# Side-chain edits in an antibody Fv against an XRE-family HTH domain

Target, from a Lachnospiraceae DNA-binding transcriptional regulator with an XRE-family HTH domain: MDIFEVFVDMQATGDKIKQLRKQNHYKVFDLANALGLESEQAIYKWQRGQCLPNADNLVRLSILFGCHIDDILVHNMTAGEDESPLLPLCA

Starting antibody Fv: VH: EVQLVQSGAEVKKPGASVKVSCEASGYTFGEYGMNWVRQATGQGPEWMGWMLLAVGLQGYAQKFQGRVTLTGDTSISTAYMELSSLRSEDTAVYYCARQLEDVYSLQRQGLGLWGRGTLVTVSS VL: DIVMTQSPSILSASVGDRVTITCRASQTYGDYLAWYQQKPAEAPKLLIYKASTLHSGVPSRFSGSGSGTEFTLTISSLQPDDFGIYYCQQYGRVLSNFGQGTKVEIK

Predicted complex (target, then binder):
């Protein structure tokens, strides 16, 4: 039985977040402030592909960038393995 | 029908704080960005900040960062702007102004709905 | 921060004239630009948003154009009701700034 797996490509998603931020003329500081983050570190971690924004922050990013969440998340589809990996989340 | 009703004029001493209210009617409060803009006599408007309450987003102009706090109470459809450590230079008319677009829109639009303004006078 | 600079500061014109007001941004930020008219003792009134979209109820003699760092408001045939102060605004969901204004006087 073929099972399709869909993975979030964390590095490509991070690159997209950086691209969308620059396109909307947000400094990292301004974006962190708008999201109510304690520091800029979460945004840098997202952009480097170390972790994903949590669901609430994906919604907030979609609003700040004026796009859908599917425009932020980059995914790949492959013919499958036995289970999907857990994705690391940060703020 | 759709309107913003602001609190009345205030006179404050330097060092005090002021809290201006803006009661919304005719639409779903919190789903539209509420902006605060002030204007001193003979001057252009000065954007102070913005709040989108439904999703917990906000932003402040750098000039006011640390002195201005924007809040809202959905139970009474009212937005608040609090400005602390008042100086004579803070004497101005303070407006609430709603964005045309709601939180679900992808396109950014201008400030289409304005309150009548609240005069805040800061004098010793 | 993006600084919005309007020109001219004061514009004197006759009824029926075509008038143009310019707004320049200190750097490119997109085309989220609005124009407002303000009359004495009133709140600003939205005329144009997204550089060129006419707000509902605004007379068609008003138009907006431009992109990048330079934007214009045009009144094709100035009417007596059009005198007042015009402001541009760059708007975003996080940060916004207004121009300092252009006063339009009827000769």
């Amino acid at each position: 039985m073929d099972i399709f797996e869909v993975f979030v490509d964390m590095q490509a998603t991070g690159d997209k977040i950086k691209q969308l931020r620059k396109q909307n003329h947000y400094k990292v500081f301004d974006l962190a402030n708008a999201l109510g983050l304690e520091s800029e570190q979460a945004i840098y971690k997202w952009q480097r592909g170390q972790c994903l924004p949590n669901a609430d922050n994906l919604v907030r990013l979609s609003i700040l960038f004026g796009c859908h969440i599917d425009d932020i998340l980059v995914h790949n589809m492959t013919a499958g393995e036995d289970e999907s990996p857990l994705l690391p989340l940060c703020a | 029908e759709v309107q913003l009703v602001q609190s009345g004029a205030e006179v404050k001493k330097p060092g005090a704080s002021v809290k201006v209210s803006c009661e919304a009617s005719g639409y779903t409060f919190g789903e539209y960005g509420m902006n605060w803009v002030r204007q001193a006599t003979g001057q252009g408007p000065e954007w102070m900040g913005w709040m989108l309450l439904a999703v917990g987003l906000q932003g402040y102009a750098q000039k006011f960062q640390g002195r201005v706090t924007l809040t809202g109470d959905t139970s009474i459809s009212t937005a608040y702007m609090e400005l602390s450590s008042l100086r004579s230079e803070d004497t101005a008319v303070y407006y609430c102004a709603r964005q045309l677009e709601d939180v679900y829109s992808l396109q950014r639009q201008g400030l289409g709905l304005w309150g009548r303004g609240t005069l805040v006078t800061v004098s010793s | 921060d993006i600084v919005m600079t309007q020109s001219p500061s004061i514009l004197s014109a006759s009824v029926g004239d075509r008038v143009t007001i310019t707004c320049r941004a200190s750097q490119t930020y997109g085309d989220y630009l609005a124009w407002y008219q303000q009359k004495p003792a009133e709140a600003p009134k939205l005329l144009i948003y997204k550089a060129s979209t006419l707000h509902s109820g605004v007379p068609s003699r008003f138009s907006g154009s431009g992109s990048g760092t330079e934007f214009t408001l045009t009144i094709s045939s100035l009417q007596p009701d059009d005198f007042g102060i015009y402001y541009c605004q760059q708007y975003g969901r996080v940060l916004s700034n207004f121009g300092q204004g252009t006063k339009v006087e009827i000769k």

The site lay across helices and loops around target Ile63. Heavy-chain CDR-H2 met target Leu35, Arg60, Ile63 and Leu64, while CDR-H3 reached Asn24, Cys67 and His68. The light chain touched target His25, Tyr26 and Ile63. Residues are numbered sequentially along each chain. All structures, and all gains or losses in binding, were computed rather than measured.

## CDR-H2 and the light-chain loops

Changing heavy-chain valine 55 to isoleucine and light-chain leucine 95 to lysine put the first variant far behind the start in the prediction. Val55 had rested on target Ile63, with a backbone hydrogen bond to Arg60, while Leu95 grazed target Asp30. No reliable pose emerged to explain the loss.

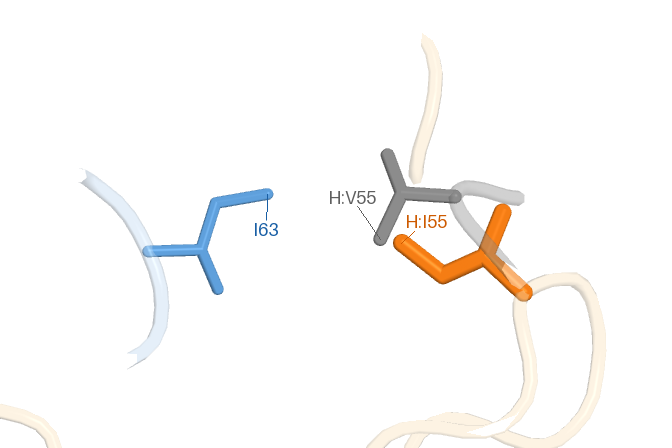
Heavy-chain valine 55 to isoleucine beside target Ile63, with the old side chain gray, the new one orange and the target blue. In every panel, a dashed line is a polar contact in that particular model; a bond that most other predictions lack is treated as absent in the text.

A variant with heavy-chain valine 103 to isoleucine and light-chain tyrosine 29 to tryptophan came out about level and was not kept. Ile103 sat more fully against target Ile63, and Trp29 reached target Asn24 as well as His25, but the added contact brought no predicted benefit.

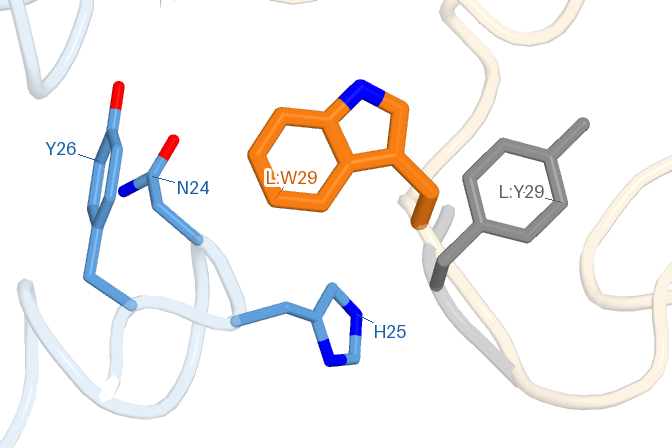
Light-chain tyrosine 29 to tryptophan, with target Asn24, His25 and Tyr26.

Light-chain arginine 93 to tyrosine and valine 94 to isoleucine together came out ahead, giving the current lead. Arg93 had packed against target Ile63 and hydrogen-bonded to its backbone, whereas Tyr93 lay on Leu64. Val94 had met only target Tyr26, but Ile94 also reached Asp30, Leu31, Ala34 and Leu64. Broader nonpolar packing probably outweighed the lost bond.

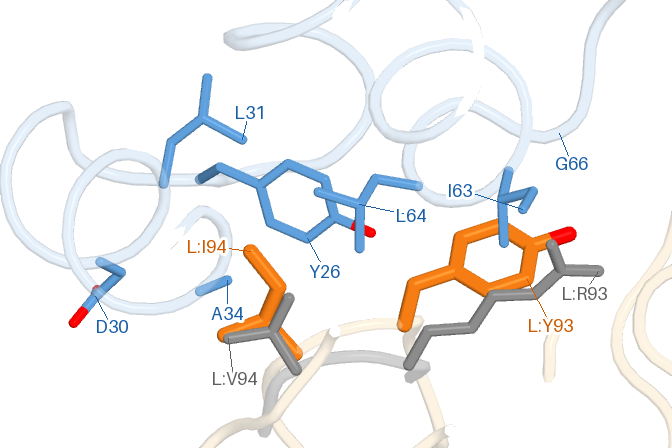
Light-chain arginine 93 to tyrosine and valine 94 to isoleucine, with target Tyr26, Ala34, Ile63 and Leu64.

The prediction placed light-chain tyrosine 93 to histidine with isoleucine 94 to arginine far behind the current lead. The variant could not be placed confidently. A charged arginine plausibly suited the largely nonpolar surroundings of Ile94 poorly, although histidine may have contributed.

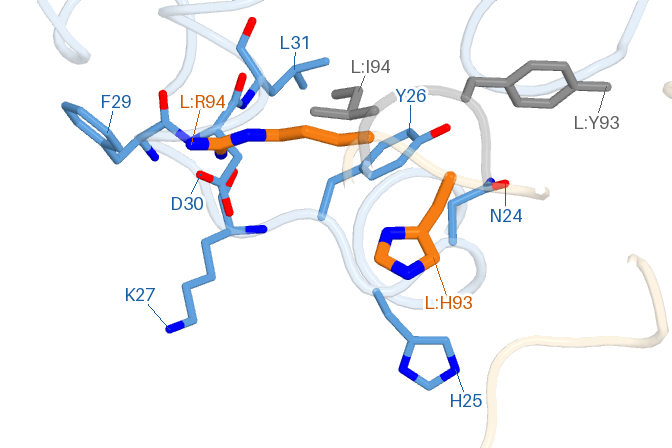
Light-chain tyrosine 93 to histidine and isoleucine 94 to arginine, laid onto the earlier pose near target Tyr26, Asp30 and Leu31.

## The heavy-chain loops and CDR-L1

Heavy-chain leucine 106 to aspartate, paired with light-chain tyrosine 29 to arginine, came out behind. Leu106 had covered target Cys67 and His68, while the short, charged aspartate only brushed Gly66 and His68. Arg29 still lay against target His25, so the visible loss was in the heavy chain.

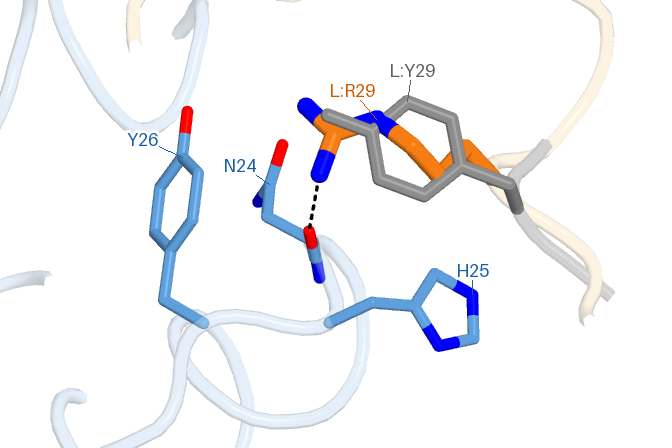
Light-chain tyrosine 29 to arginine, with target Asn24, His25 and Tyr26.

With heavy-chain glycine 56 to proline and leucine 57 to methionine, the design fell behind in the prediction. Met57 kept target Arg60, Ile63 and Leu64 but lost Leu35. Heavy-chain Val55 also lost its backbone bond to target Arg60, perhaps because proline constrained the loop.

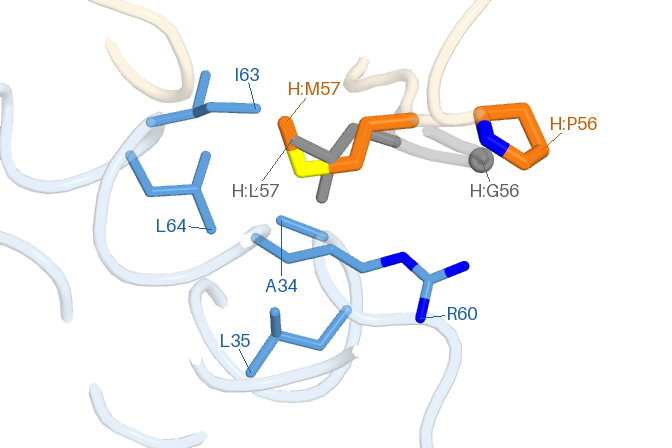
Heavy-chain glycine 56 to proline and leucine 57 to methionine, with target Leu35, Arg60, Ile63 and Leu64.

A variant combining heavy-chain leucine 52 to glutamate and leucine 57 to glutamine with light-chain tyrosine 29 to arginine came out far behind. Its pose was unresolved. Polar side chains were probably poor replacements for leucines facing the hydrophobic patch around target Ile63.

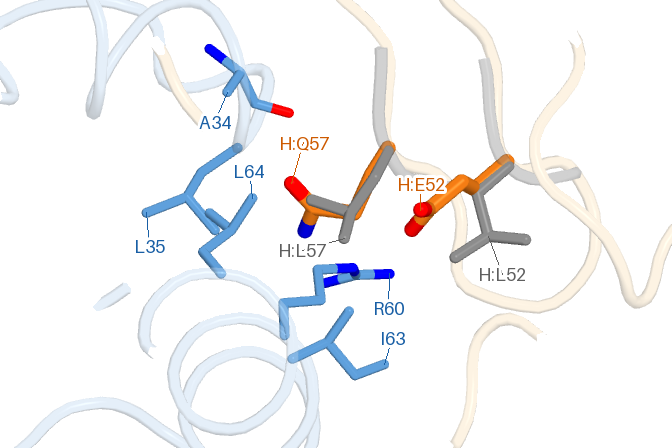
Heavy-chain leucine 52 to glutamate and leucine 57 to glutamine, laid onto the earlier pose near target Leu35, Ile63 and Leu64.

## CDR-H3 and CDR-L3

Heavy-chain valine 103 to tyrosine with light-chain glycine 92 to leucine came out ahead in the prediction and became the current lead. Tyr103 kept the contact with target Ile63, against which heavy-chain Leu52 now packed too. Leu92 lightly touched target Asn24 and Tyr26, where glycine had made no steady contact. Either edit could have supplied the gain.

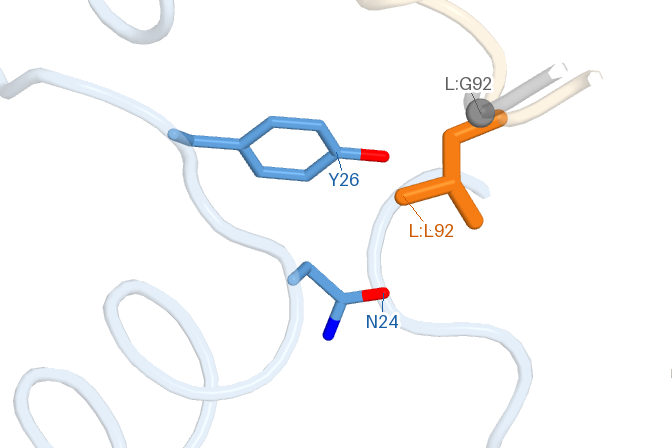
Light-chain glycine 92 to leucine, with target Asn24 and Tyr26.

Returning heavy-chain tyrosine 103 to valine while changing light-chain isoleucine 94 to threonine left the variant far behind. No dependable pose was found. Val103 had served in earlier leads, so suspicion fell on the smaller, polar threonine, which replaced a side chain nestled among target Tyr26, Leu31, Ala34 and Leu64.

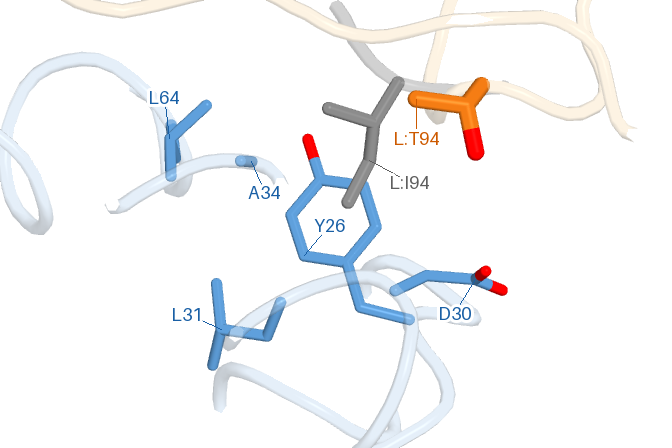
Light-chain isoleucine 94 to threonine, laid onto the earlier pose near target Tyr26, Leu31, Ala34 and Leu64.

## Around target Arg60 and His25

Heavy-chain leucine 52 to asparagine and leucine 57 to methionine, with light-chain tyrosine 93 to phenylalanine, came out far behind. All three original residues had packed against target Ile63. Disturbing them together may have undone that cluster, but the pose was too uncertain to tell.

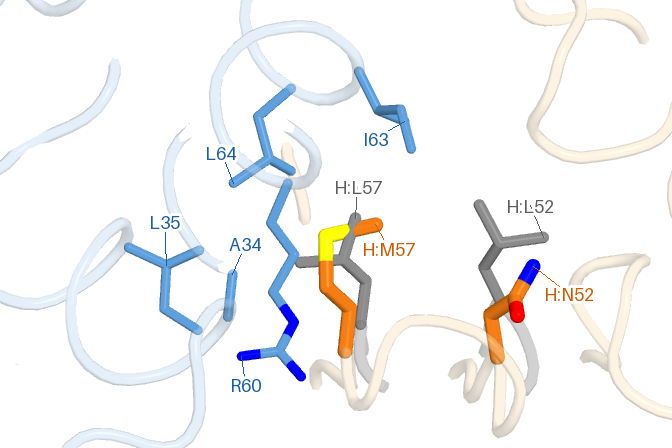
Heavy-chain leucine 52 to asparagine and leucine 57 to methionine, with target Leu35, Arg60, Ile63 and Leu64.

The prediction put heavy-chain glycine 56 to leucine plus light-chain threonine 28 to phenylalanine behind the current lead. Leu56 merely skimmed target Ala34 and Arg60, as glycine had. Phe28 lacked the backbone hydrogen bond that Thr28 made to target His25, a possible source of the loss.

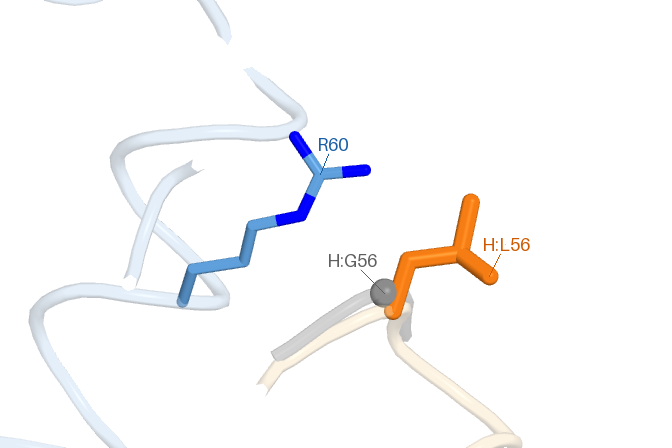
Heavy-chain glycine 56 to leucine, with target Arg60.

Changing heavy-chain leucine 57 to isoleucine and light-chain tyrosine 29 to proline sent the design far behind. Ile57 traded target Leu35 for Ala34. Pro29 gave up the packing on target His25, and neighboring light-chain Thr28 lost its bond to that histidine, suggesting that proline had distorted CDR-L1.

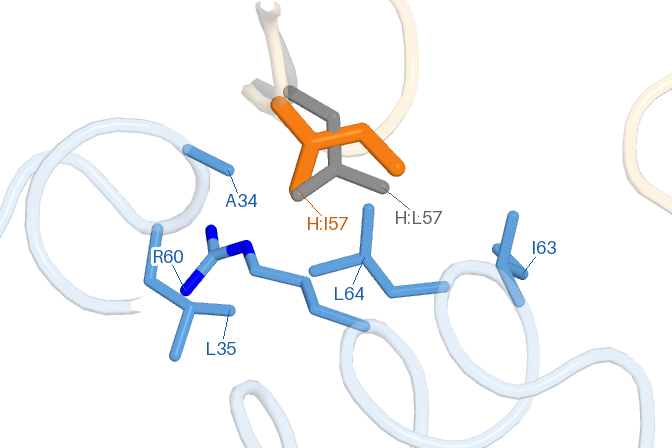
Heavy-chain leucine 57 to isoleucine, with target Ala34, Leu35, Arg60, Ile63 and Leu64.

A variant carrying heavy-chain valine 55 to tryptophan and leucine 106 to isoleucine, plus light-chain leucine 95 to isoleucine, came out ahead and became the current lead. Trp55 kept the backbone bond to target Arg60 and spread its ring over Asp56, Val59, Arg60 and Ile63, where valine had covered only Ile63. Ile106 added target Gly66, and Ile95 gained target Tyr26. Heavy-chain Arg108 formed a hydrogen bond to that tyrosine, while light-chain Tyr93 left target Leu64. Wider packing likely helped, though no edit was tested alone.

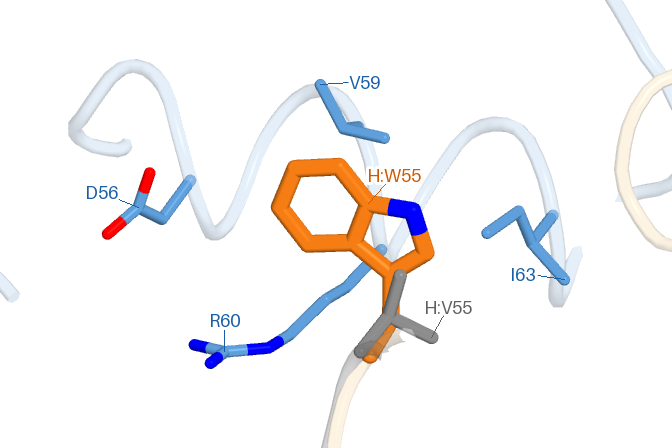
Heavy-chain valine 55 to tryptophan, with target Asp56, Val59, Arg60 and Ile63.

## Around target Ile63 and Tyr26

Light-chain threonine 28 to glycine and tyrosine 93 to glutamine came out far behind in the prediction. Gly28 preserved the backbone bond to target His25, while Gln93 lost the packing on target Ile63 and only grazed Tyr26. Glycine may also have loosened its loop, since the contacts alone did not explain so large a loss.

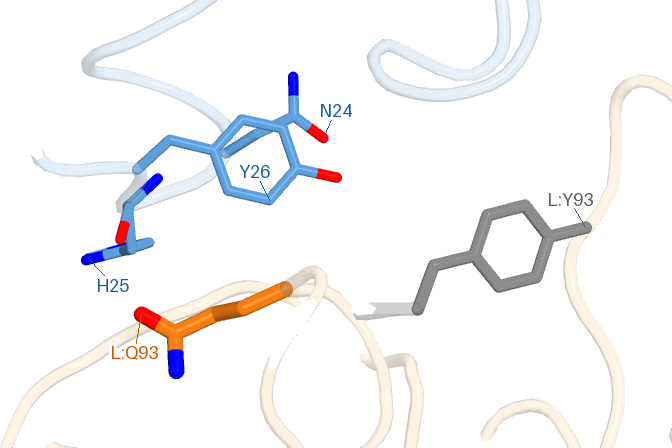
Light-chain tyrosine 93 to glutamine, with the old binder laid onto the new pose near target Asn24, His25 and Tyr26.

Heavy-chain isoleucine 106 to leucine and leucine 111 to isoleucine, with light-chain tyrosine 93 to arginine, finished behind. Leu106 lost target Gly66, and position 111 made no steady contact either way. Arg93 exchanged ring packing for hydrogen bonds to target Tyr26 and Ile63, while heavy-chain Arg108 lost its own bond to Tyr26. The new polar contacts apparently did not compensate.

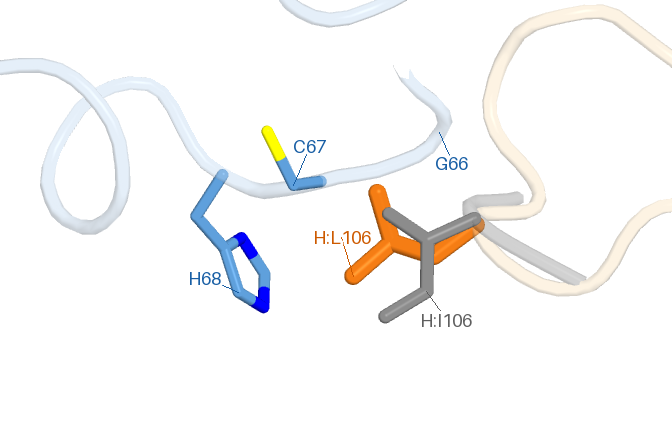
Heavy-chain isoleucine 106 to leucine, with target Gly66, Cys67 and His68.

With heavy-chain leucine 52 to arginine and leucine 57 to tyrosine, the variant came out far behind. It had no trustworthy pose. A charge and a bulky ring probably fitted badly where both leucines had rested on target Ile63.

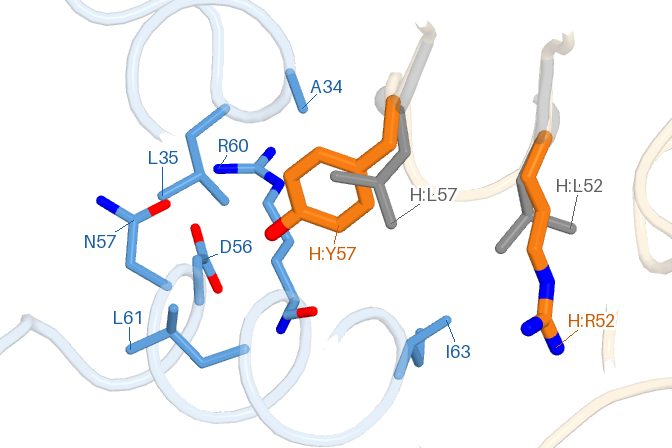
Heavy-chain leucine 52 to arginine and leucine 57 to tyrosine, laid onto the earlier pose near target Leu35, Arg60 and Ile63.

Heavy-chain glycine 56 to tryptophan with light-chain tyrosine 93 to glutamine came out roughly even, leaving the current lead in place. Trp56 gained a backbone hydrogen bond to target Arg60. Gln93 only brushed target Tyr26, Ile63 and Leu64, and heavy-chain Arg108 lost its bond to Tyr26. Either tryptophan offset these losses or glutamine itself cost little.

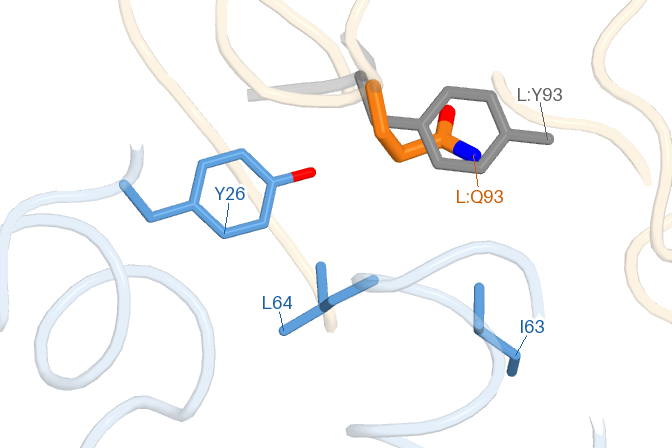
Light-chain tyrosine 93 to glutamine, with target Tyr26, Ile63 and Leu64.

## The whole interface

The best design overall: VH: EVQLVQSGAEVKKPGASVKVSCEASGYTFGEYGMNWVRQATGQGPEWMGWMLLAWGLQGYAQKFQGRVTLTGDTSISTAYMELSSLRSEDTAVYYCARQLEDYYSIQRQGLGLWGRGTLVTVSS VL: DIVMTQSPSILSASVGDRVTITCRASQTYGDYLAWYQQKPAEAPKLLIYKASTLHSGVPSRFSGSGSGTEFTLTISSLQPDDFGIYYCQQYLYIISNFGQGTKVEIK

It carried forward heavy-chain Trp55, Tyr103 and Ile106 and light-chain Leu92, Tyr93, Ile94 and Ile95. It came out far ahead of the start in the prediction, with an interface modelled at moderate confidence.

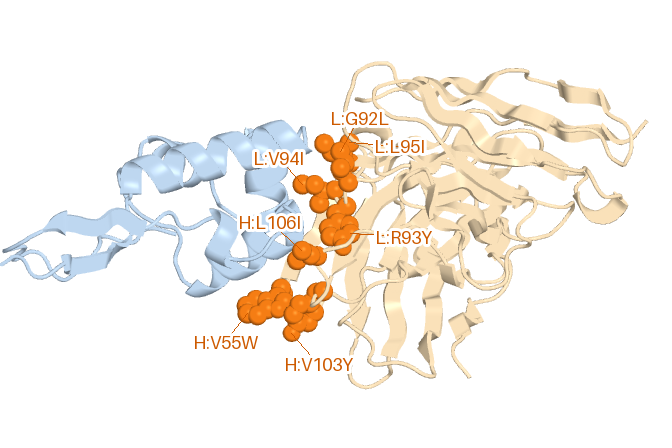
The final complex, with the target pale blue, the binder pale orange and side chains that differ from the start as orange spheres.

The predictions favored nonpolar cover around target Ile63 and Leu64, supplied by leucines at heavy-chain 52 and 57 and aromatic rings at heavy-chain 55 and 103 and light-chain 93. They also favored branched hydrophobic residues at light-chain 92, 94 and 95 around target Tyr26, and at heavy-chain 106 against target Gly66 to His68. Hydrogen bonds bordered this packing, from heavy-chain Trp55 to target Arg60, heavy-chain Arg108 to target Asn24 and Tyr26, and light-chain Thr28 to target His25.

The predictions disfavored variants that replaced heavy-chain Leu57, put polar or charged residues at heavy-chain 52 or 106 or light-chain 94, or introduced proline at heavy-chain 56 or light-chain 29. Because every variant combined edits, these preferences for single positions remained inferences.